# A nanobody against glycine cleavage system H protein

The target is the glycine cleavage system H protein of an unclassified Nitrosomonadales bacterium, or possibly one domain of it. H proteins carry a lipoyl group that shuttles intermediates during glycine breakdown.

Target sequence: MRTINELKFSQDHVWLAHIDSNKYHLGITDFAQDLLGDIVFVDIKLNVAIPPNSPLGIIESVKTASDIVSPANIKVIGLNPLIEKSPETINDKPYETWICEITLDSDVEIDNLLNYEHYLDLIKE

Starting nanobody: QVQLVESGGGLVQAGGSLRLSCAASGSIDANAHMGWYRQAPGKQRELVAAILTNGSIKYADSVKGRFTLSRDNAKNTVYLQMNSLKPEDTAVYYCNVLLDRLYWGQGTQVTVSS

Structure prediction before any mutation:
């Protein structure tokens, strides 16, 4: 089980958790799920290279849609099967419910991401 | 820059049909996520239908069996065929598409009279 202090956060409300080697889990923050409301499905681009600041997918809720913005040069290599069956789990446990597994081209690309404390400062503004 | 233009809205009697179009100003990837939302006066915007990047199509329960989503990649256009229209289908209909960012159209009015 990862602690929230081990996560890295983007300004677009995405978090990354290191798994092994160049593999990470990716999800959205509690702040983001609260703004979206009840999530009904997630659509993720698989097996394509995605540059930073480009969408890796989209989250659709009962009231709106929001793109998921990549924080780095990534490739999405797998979806969390839980999300396909029960996407609302993101609303309940956003920091435990990863959306997809990704690979990074280089770990240097995420050195500038926020820790949780700095992320909290970001969302206060 | 991609612009989306919805068309095909209008006034129709209950039980009638309309076909909405969402045309993109630029090329749309064949697998691009596209969707339709609607917003009735005084109500929250709601999902109507979406075609996902894997090709599957999702519909809201309220429109299943009556609405059909399709796309024509040669024309960079997505269609929403709306049959058996009801007064509660009255709303502004918006399309979206996920490309280099999420794009929304400006909407087309559908009014279903009893």
């Amino acid at each position: 089980m990862r602690t929230i202090n081990e996560l890295k956060f983007s300004q677009d409300h995405v978090w990354l958790a290191h798994i092994d080697s160049n593999k990470y889990h990716l999800g959205i923050t509690d702040f983001a799920q609260d703004l979206l409301g009840d999530i009904v499905f997630v659509d993720i681009k698989l097996n394509v290279a995605i540059p930073p600041n480009s969408p890796l997918g989209i989250i659709e809720s009962v009231k709106t849609a929001s793109d998921i913005v990549s924080p780095a040069n990534i490739k999405v290599i797998g979806l969390n099967p839980l999300i396909e069956k029960s996407p609302e789990t993101i609303n309940d446990k956003p920091y435990e419910t990863w959306i997809c597994e990704i690979t990074l081209d280089s770990d240097v690309e995420i050195d500038n991401l926020l820790n949780y404390e700095h992320y909290l400062d970001l969302i206060k503004e | 820059q991609v612009q989306l233009v919805e068309s095909g809205g209008g006034l129709v009697q209950a039980g009638g049909s309309l076909r909405l179009s969402c045309a993109a100003s630029g090329s749309i990837d064949a697998n691009a996520h596209m969707g339709w939302y609607r917003q009735a006066p005084g109500k929250q915007r709601e999902l109507v239908a979406a075609i996902l990047t894997n090709g599957s199509i999702k519909y809201a329960d309220s429109v299943k069996g009556r609405f059909t989503l399709s796309r024509d990649n040669a024309k960079n256009t997505v269609y929403l065929q709306m049959n058996s229209l009801k007064p509660e289908d009255t709303a502004v209909y918006y399309c979206n598409v996920l490309l280099d960012r999420l794009y929304w159209g400006q909407g087309t009015q559908v009014t279903v009279s009893s």

The site consists mostly of strands and loops, where the target's hydrophobic F41 and I58 lie among the acidic D43, E60 and D67. The nanobody meets it with framework residues and all three CDR loops. Numbering runs sequentially along each chain, not by an antibody scheme. All structures and binding outcomes here are computed, and none is measured.

## R101S

The binder's R101, in CDR3, only grazes target P55 and D67. With serine there, the mutant ranks about the same, and the starting design stays. Serine makes equally faint contact, suggesting that arginine's charge contributes little.

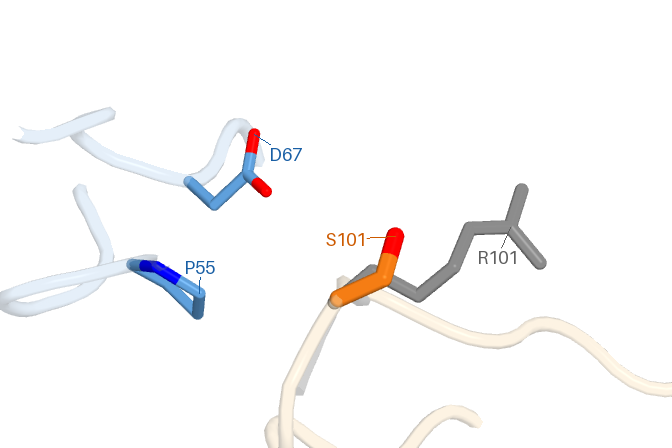
R101S beside target P55 and D67, with the old side chain gray, the new one orange and target residues blue. Dashes in these pictures mark polar contacts in a single prediction; only those that persist from model to model count as bonds in the text.

## A50P, T53S and L102A

In CDR2, A50 touches target F41 and T53 hydrogen-bonds to target D43. In CDR3, L102 covers target I58, A65, S66 and D67. The calculation strongly disfavors this mutant and finds no reliable binding mode. Proline may distort its strand, or alanine may leave a gap at 102.

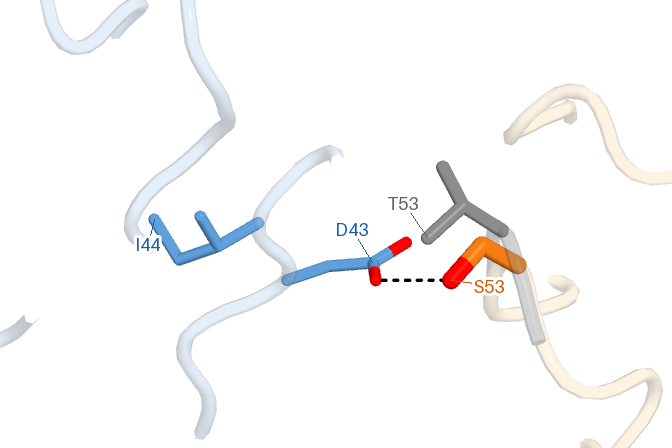
T53S with target D43 and I44.

## A50V, N96M and L99W

A50 rests against target F41. In CDR3, N96 brushes target E60 and A65, and the backbone of L99 hydrogen-bonds to target K45. This mutant ranks far worse, and its placement is uncertain. All three side chains grow, so crowding is plausible.

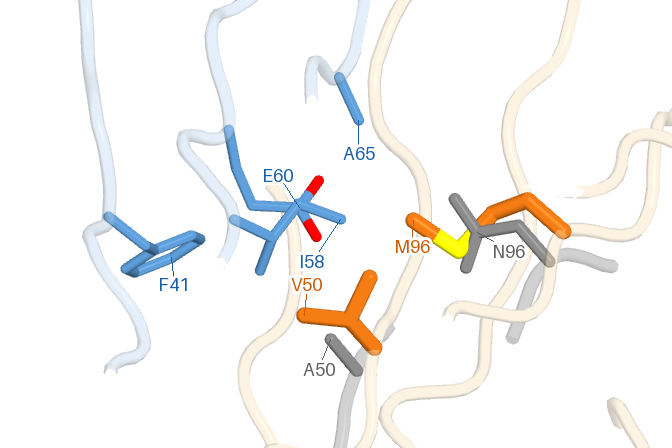
A50V and N96M with target F41, I58, E60 and A65.

## L98T, L99W and D100F

Along CDR3, L98 lies against target P55, G57 and I58, L99 makes its backbone bond, and D100 skims target P55. The mutant is a much poorer predicted binder, with no dependable complex. Threonine may cover the nonpolar patch poorly, or the aromatic rings may reshape the loop.

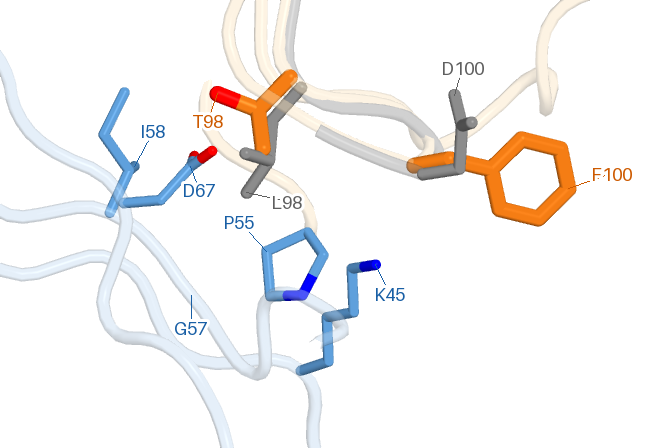
L98T and D100F with target K45, P55, G57, I58 and D67.

## H33Y, T53I and L98I

H33, in CDR1, touches target F41 and I58 and hydrogen-bonds to target D43 and E60. T53 also bonds to D43, and L98 meets the patch around target P55. Predicted binding is far worse, and no convincing arrangement emerges. Disrupted bonding to the acids is one possible cause.

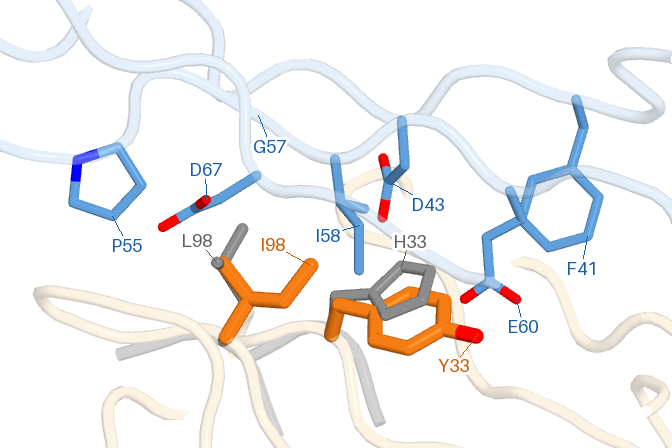
H33Y and L98I, laid onto the earlier design's pose, with target F41, D43, P55, G57, I58, E60 and D67.

## A30S, L52A and T53S

A30, in CDR1, has no persistent target contact. L52 touches target F41 and D43, and T53 bonds to D43. The mutant ranks better and becomes the best design so far.

S30 stays off the interface, A52 keeps leucine's partners, and S53 preserves the hydrogen bonds. Framework R45 gains a bond to the backbone of target K63. Smaller side chains may let CDR2 settle more easily, though no substitution can be credited alone.

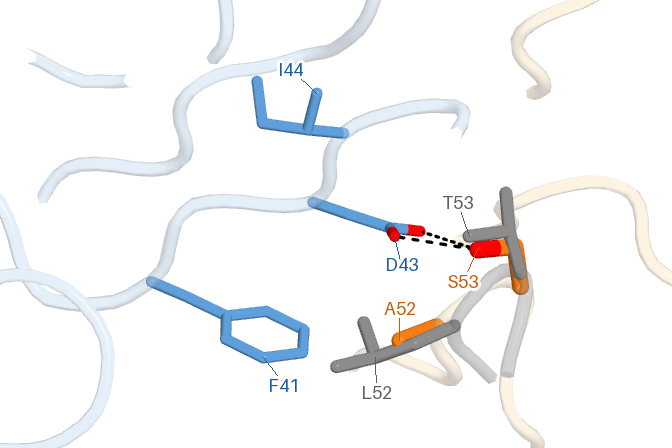
T53S and L52A with target F41, D43 and I44.

## S56K

S56, in CDR2, lies just within reach of target F41. The calculation is indifferent to lysine here, so serine stays. Lysine also only brushes the ring, which probably explains the tie.

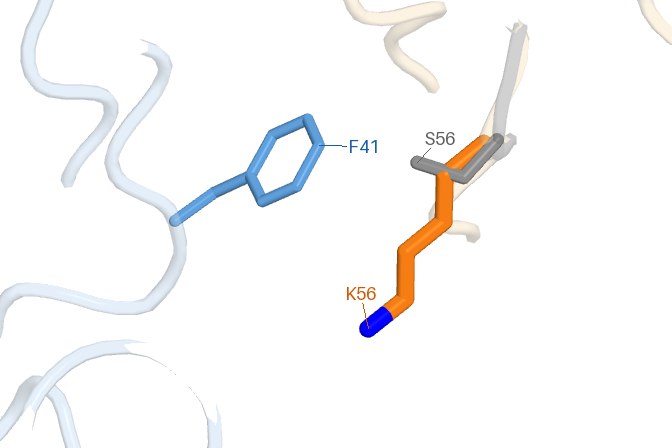
S56K beside target F41.

## S53I, S56N and L98M

S53 bonds to target D43, S56 grazes target F41, and L98 covers target P55, G57 and I58. This mutant is predicted to bind worse and is set aside.

I53 keeps the backbone bond and reaches target K45, but has no hydroxyl for D43. N56 makes no steady contact, M98 misses P55, A50 loses F41 and A52 loses D43. Any of these losses could contribute.

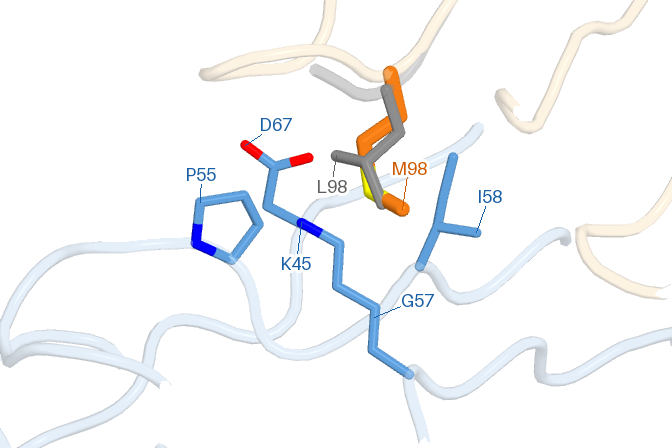
L98M with target K45, P55, G57, I58 and D67.

## A50N, K58I and L102W

A50 lies near target F41, the binder's K58 in CDR2 touches target V40 and F41, and L102 spans target I58 and A65 to D67. The combination is computed to be highly unfavorable, with no trustworthy placement. Asparagine and tryptophan may be too large for their spaces.

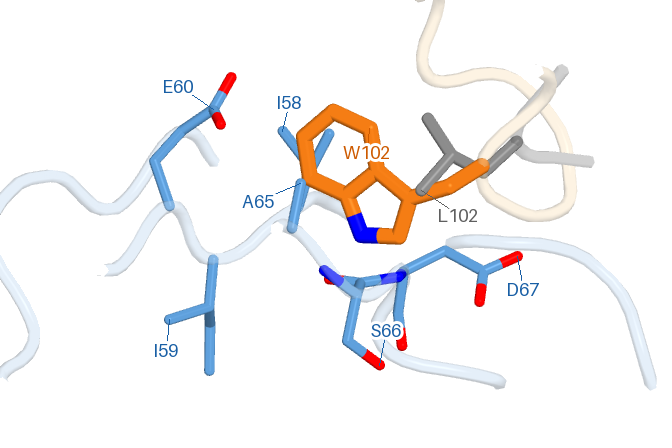
L102W, laid onto the earlier design's pose, with target I58, I59, E60, A65, S66 and D67.

## L99I, R101K and L102Y

L99 now only skims target K45 and P55, and R101 target P55 and D67, while L102 sits firmly beside target I58. The mutant ranks far worse and yields no reliable complex. Tyrosine is the likeliest cause, since the other substitutions are conservative and peripheral.

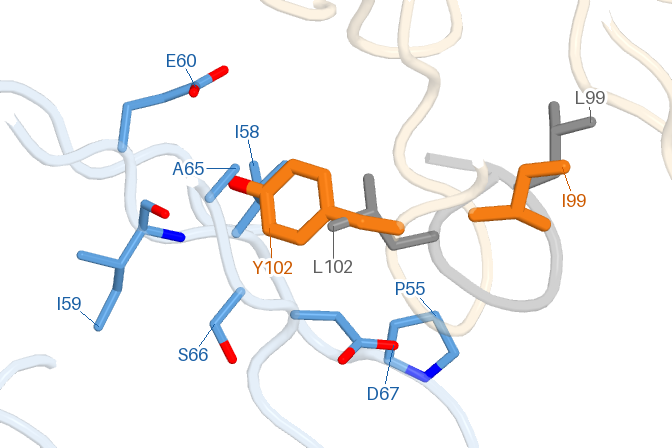
L102Y and L99I, laid onto the earlier design's pose, with target P55, I58, I59, E60, A65, S66 and D67.

## A52V

A52 touches target F41 and D43. Valine here is strongly disfavored by the calculation. It keeps both partners, though A50 loses F41, so the contacts hardly explain so large a drop. Because the larger leucine was accommodated earlier, valine's branching next to the backbone may matter more than its size.

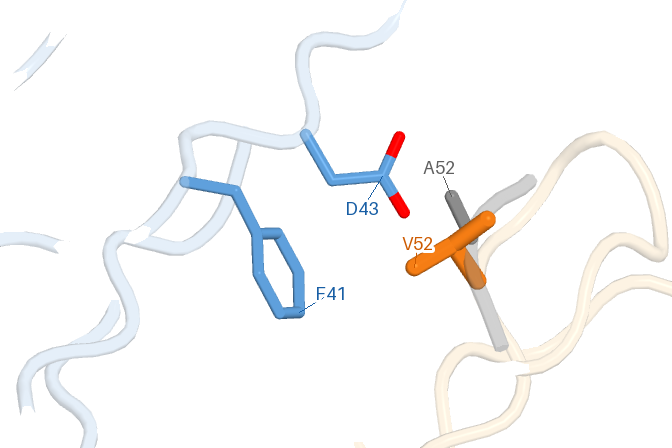
A52V with target F41 and D43.

## N96H

N96 lies at the fringe of target E60 and A65. Histidine gives a better predicted binder, which becomes the best design so far. H96 hydrogen-bonds to E60, while framework Y37 loses its hold on that residue. The longer imidazole side chain probably reaches the carboxylate more readily than asparagine does.

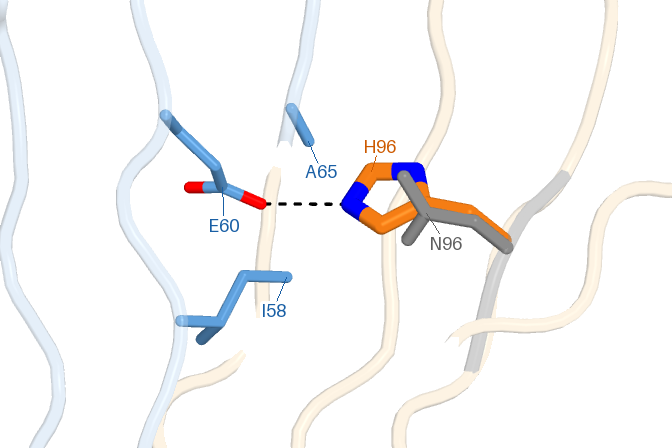
N96H with target I58, E60 and A65.

## M34A, S53T and S56K

M34, in CDR1, has no lasting target contact, S53 bonds to target D43, and S56 brushes target F41. The calculation favors this mutant, and all three substitutions are carried forward.

A34 stays off the interface. T53 keeps the bonds and fits more closely against D43, and K56 now leans on F41. Y37 regains its bond to target E60 and adds one to the backbone of target A65, while A50 reaches E60. The interface seems to tighten, but the credit cannot be divided, and S56K alone was neutral earlier.

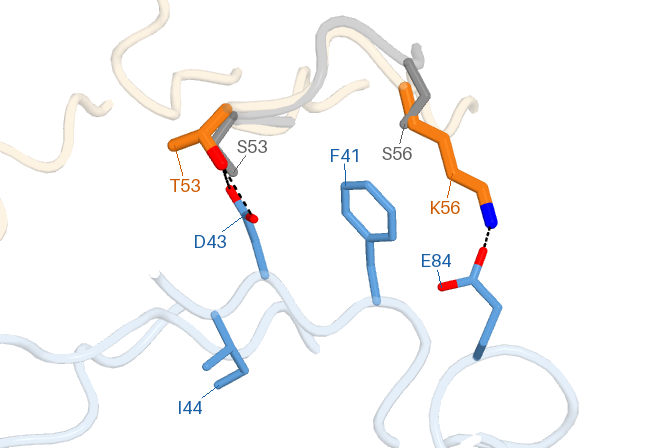
S53T and S56K with target F41, D43, I44 and E84.

## L102V

L102 covers target I58, A65, S66 and D67. With valine, the mutant is predicted to bind far worse. V102 reaches only I58 and D67. A50 and H96 also loosen against target E60, and K56 leaves target F41. Leucine's length and shape appear to help seat the whole interface.

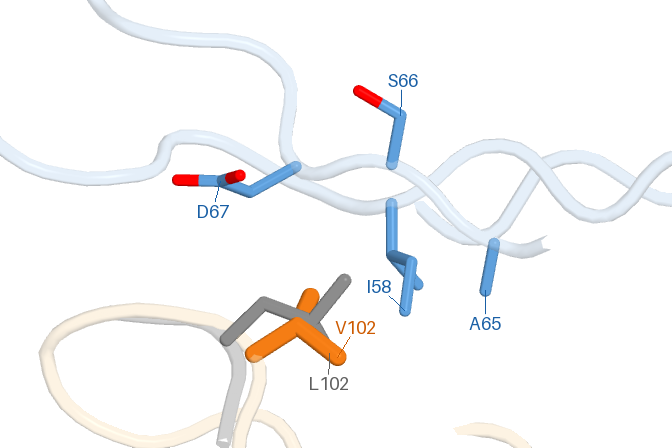
L102V with target I58, A65, S66 and D67.

## D29P, H33R and H96N

D29, in CDR1, makes no steady target contact. H33 bonds to target D43 and E60, and H96 to E60. The mutant ranks far worse, and its position is unresolved. H96N undoes an earlier gain, arginine may fit poorly despite its complementary charge, and proline may bend CDR1.

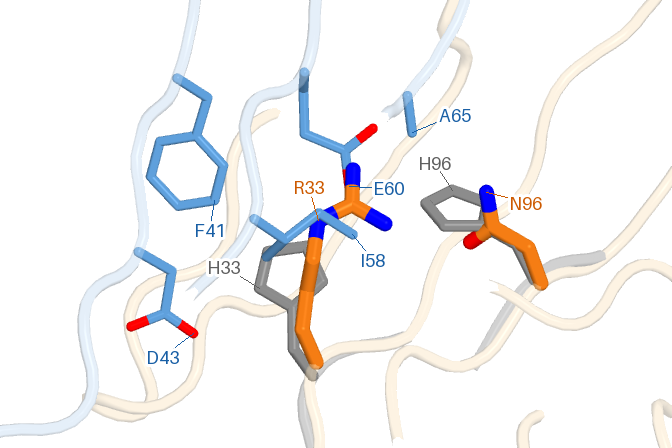
H33R and H96N, laid onto the earlier design's pose, with target F41, D43, I58, E60 and A65.

## H33V, T53D and K58R

H33 bridges target D43 and E60, T53 bonds to D43, and the binder's K58 touches target V40 and F41. The result is a much poorer predicted binder.

V33 touches only target I58. D53 keeps just the backbone bond and brings a negative charge near D43, while Y37 loses its bonds to target E60 and A65. R58 forms a salt bridge with E60 and L102 gains a backbone bond to target D67, but these apparently cannot compensate.

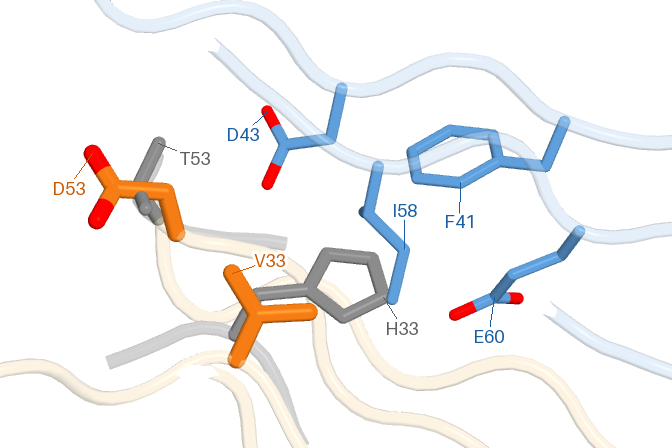
H33V and T53D with target F41, D43, I58 and E60.

## H33D, H96F and R101Q

H33 and H96 both bond to target E60, H33 also bonds to target D43, and R101 is peripheral. The calculation heavily disfavors this mutant and settles on no credible complex. Aspartate probably repels the acids, and phenylalanine has no side-chain donor for E60.

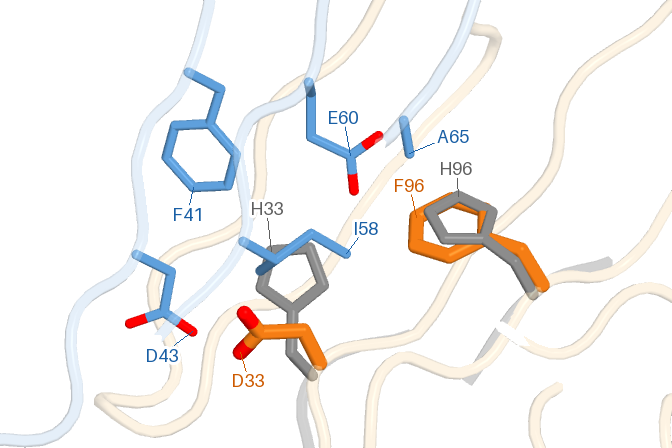
H33D and H96F, laid onto the earlier design's pose, with target F41, D43, I58, E60 and A65.

## What the target asks of a binder

The best design overall carries A30S, M34A, L52A, S56K and N96H, with threonine restored at 53. It ranks far better than the start, and its interface is predicted with confidence.

Final nanobody: QVQLVESGGGLVQAGGSLRLSCAASGSIDSNAHAGWYRQAPGKQRELVAAIATNGKIKYADSVKGRFTLSRDNAKNTVYLQMNSLKPEDTAVYYCHVLLDRLYWGQGTQVTVSS

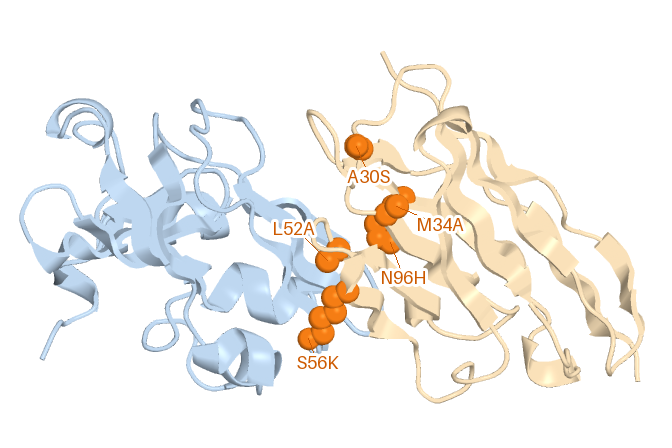
The final complex, with the target pale blue, the binder pale orange and side chains that differ from the start as orange spheres.

The predictions favor hydrogen-bond donors facing the target's acids: the binder's H33 between D43 and E60, H96 and Y37 at E60, and threonine or serine at 53 beside D43. Around target F41, they favor alanine at binder positions 50 and 52, flanked by K56 and K58. Over target I58, they favor leucine at 98 and 102. Framework Y37, Q44, R45, L47 and W104, never varied, hold the target's stretch from S61 to A65, partly through its backbone. Binder position 101 tolerates serine.

The clearest things to avoid are valine at 52 and at 102, each strongly disfavored alone. The predictions also argue against replacing H33, A50 or L98, removing the hydroxyl at 53, putting aromatic rings at 102, or facing the target's acids with more acid. These cautions are less certain, because they rest on mutants with several substitutions.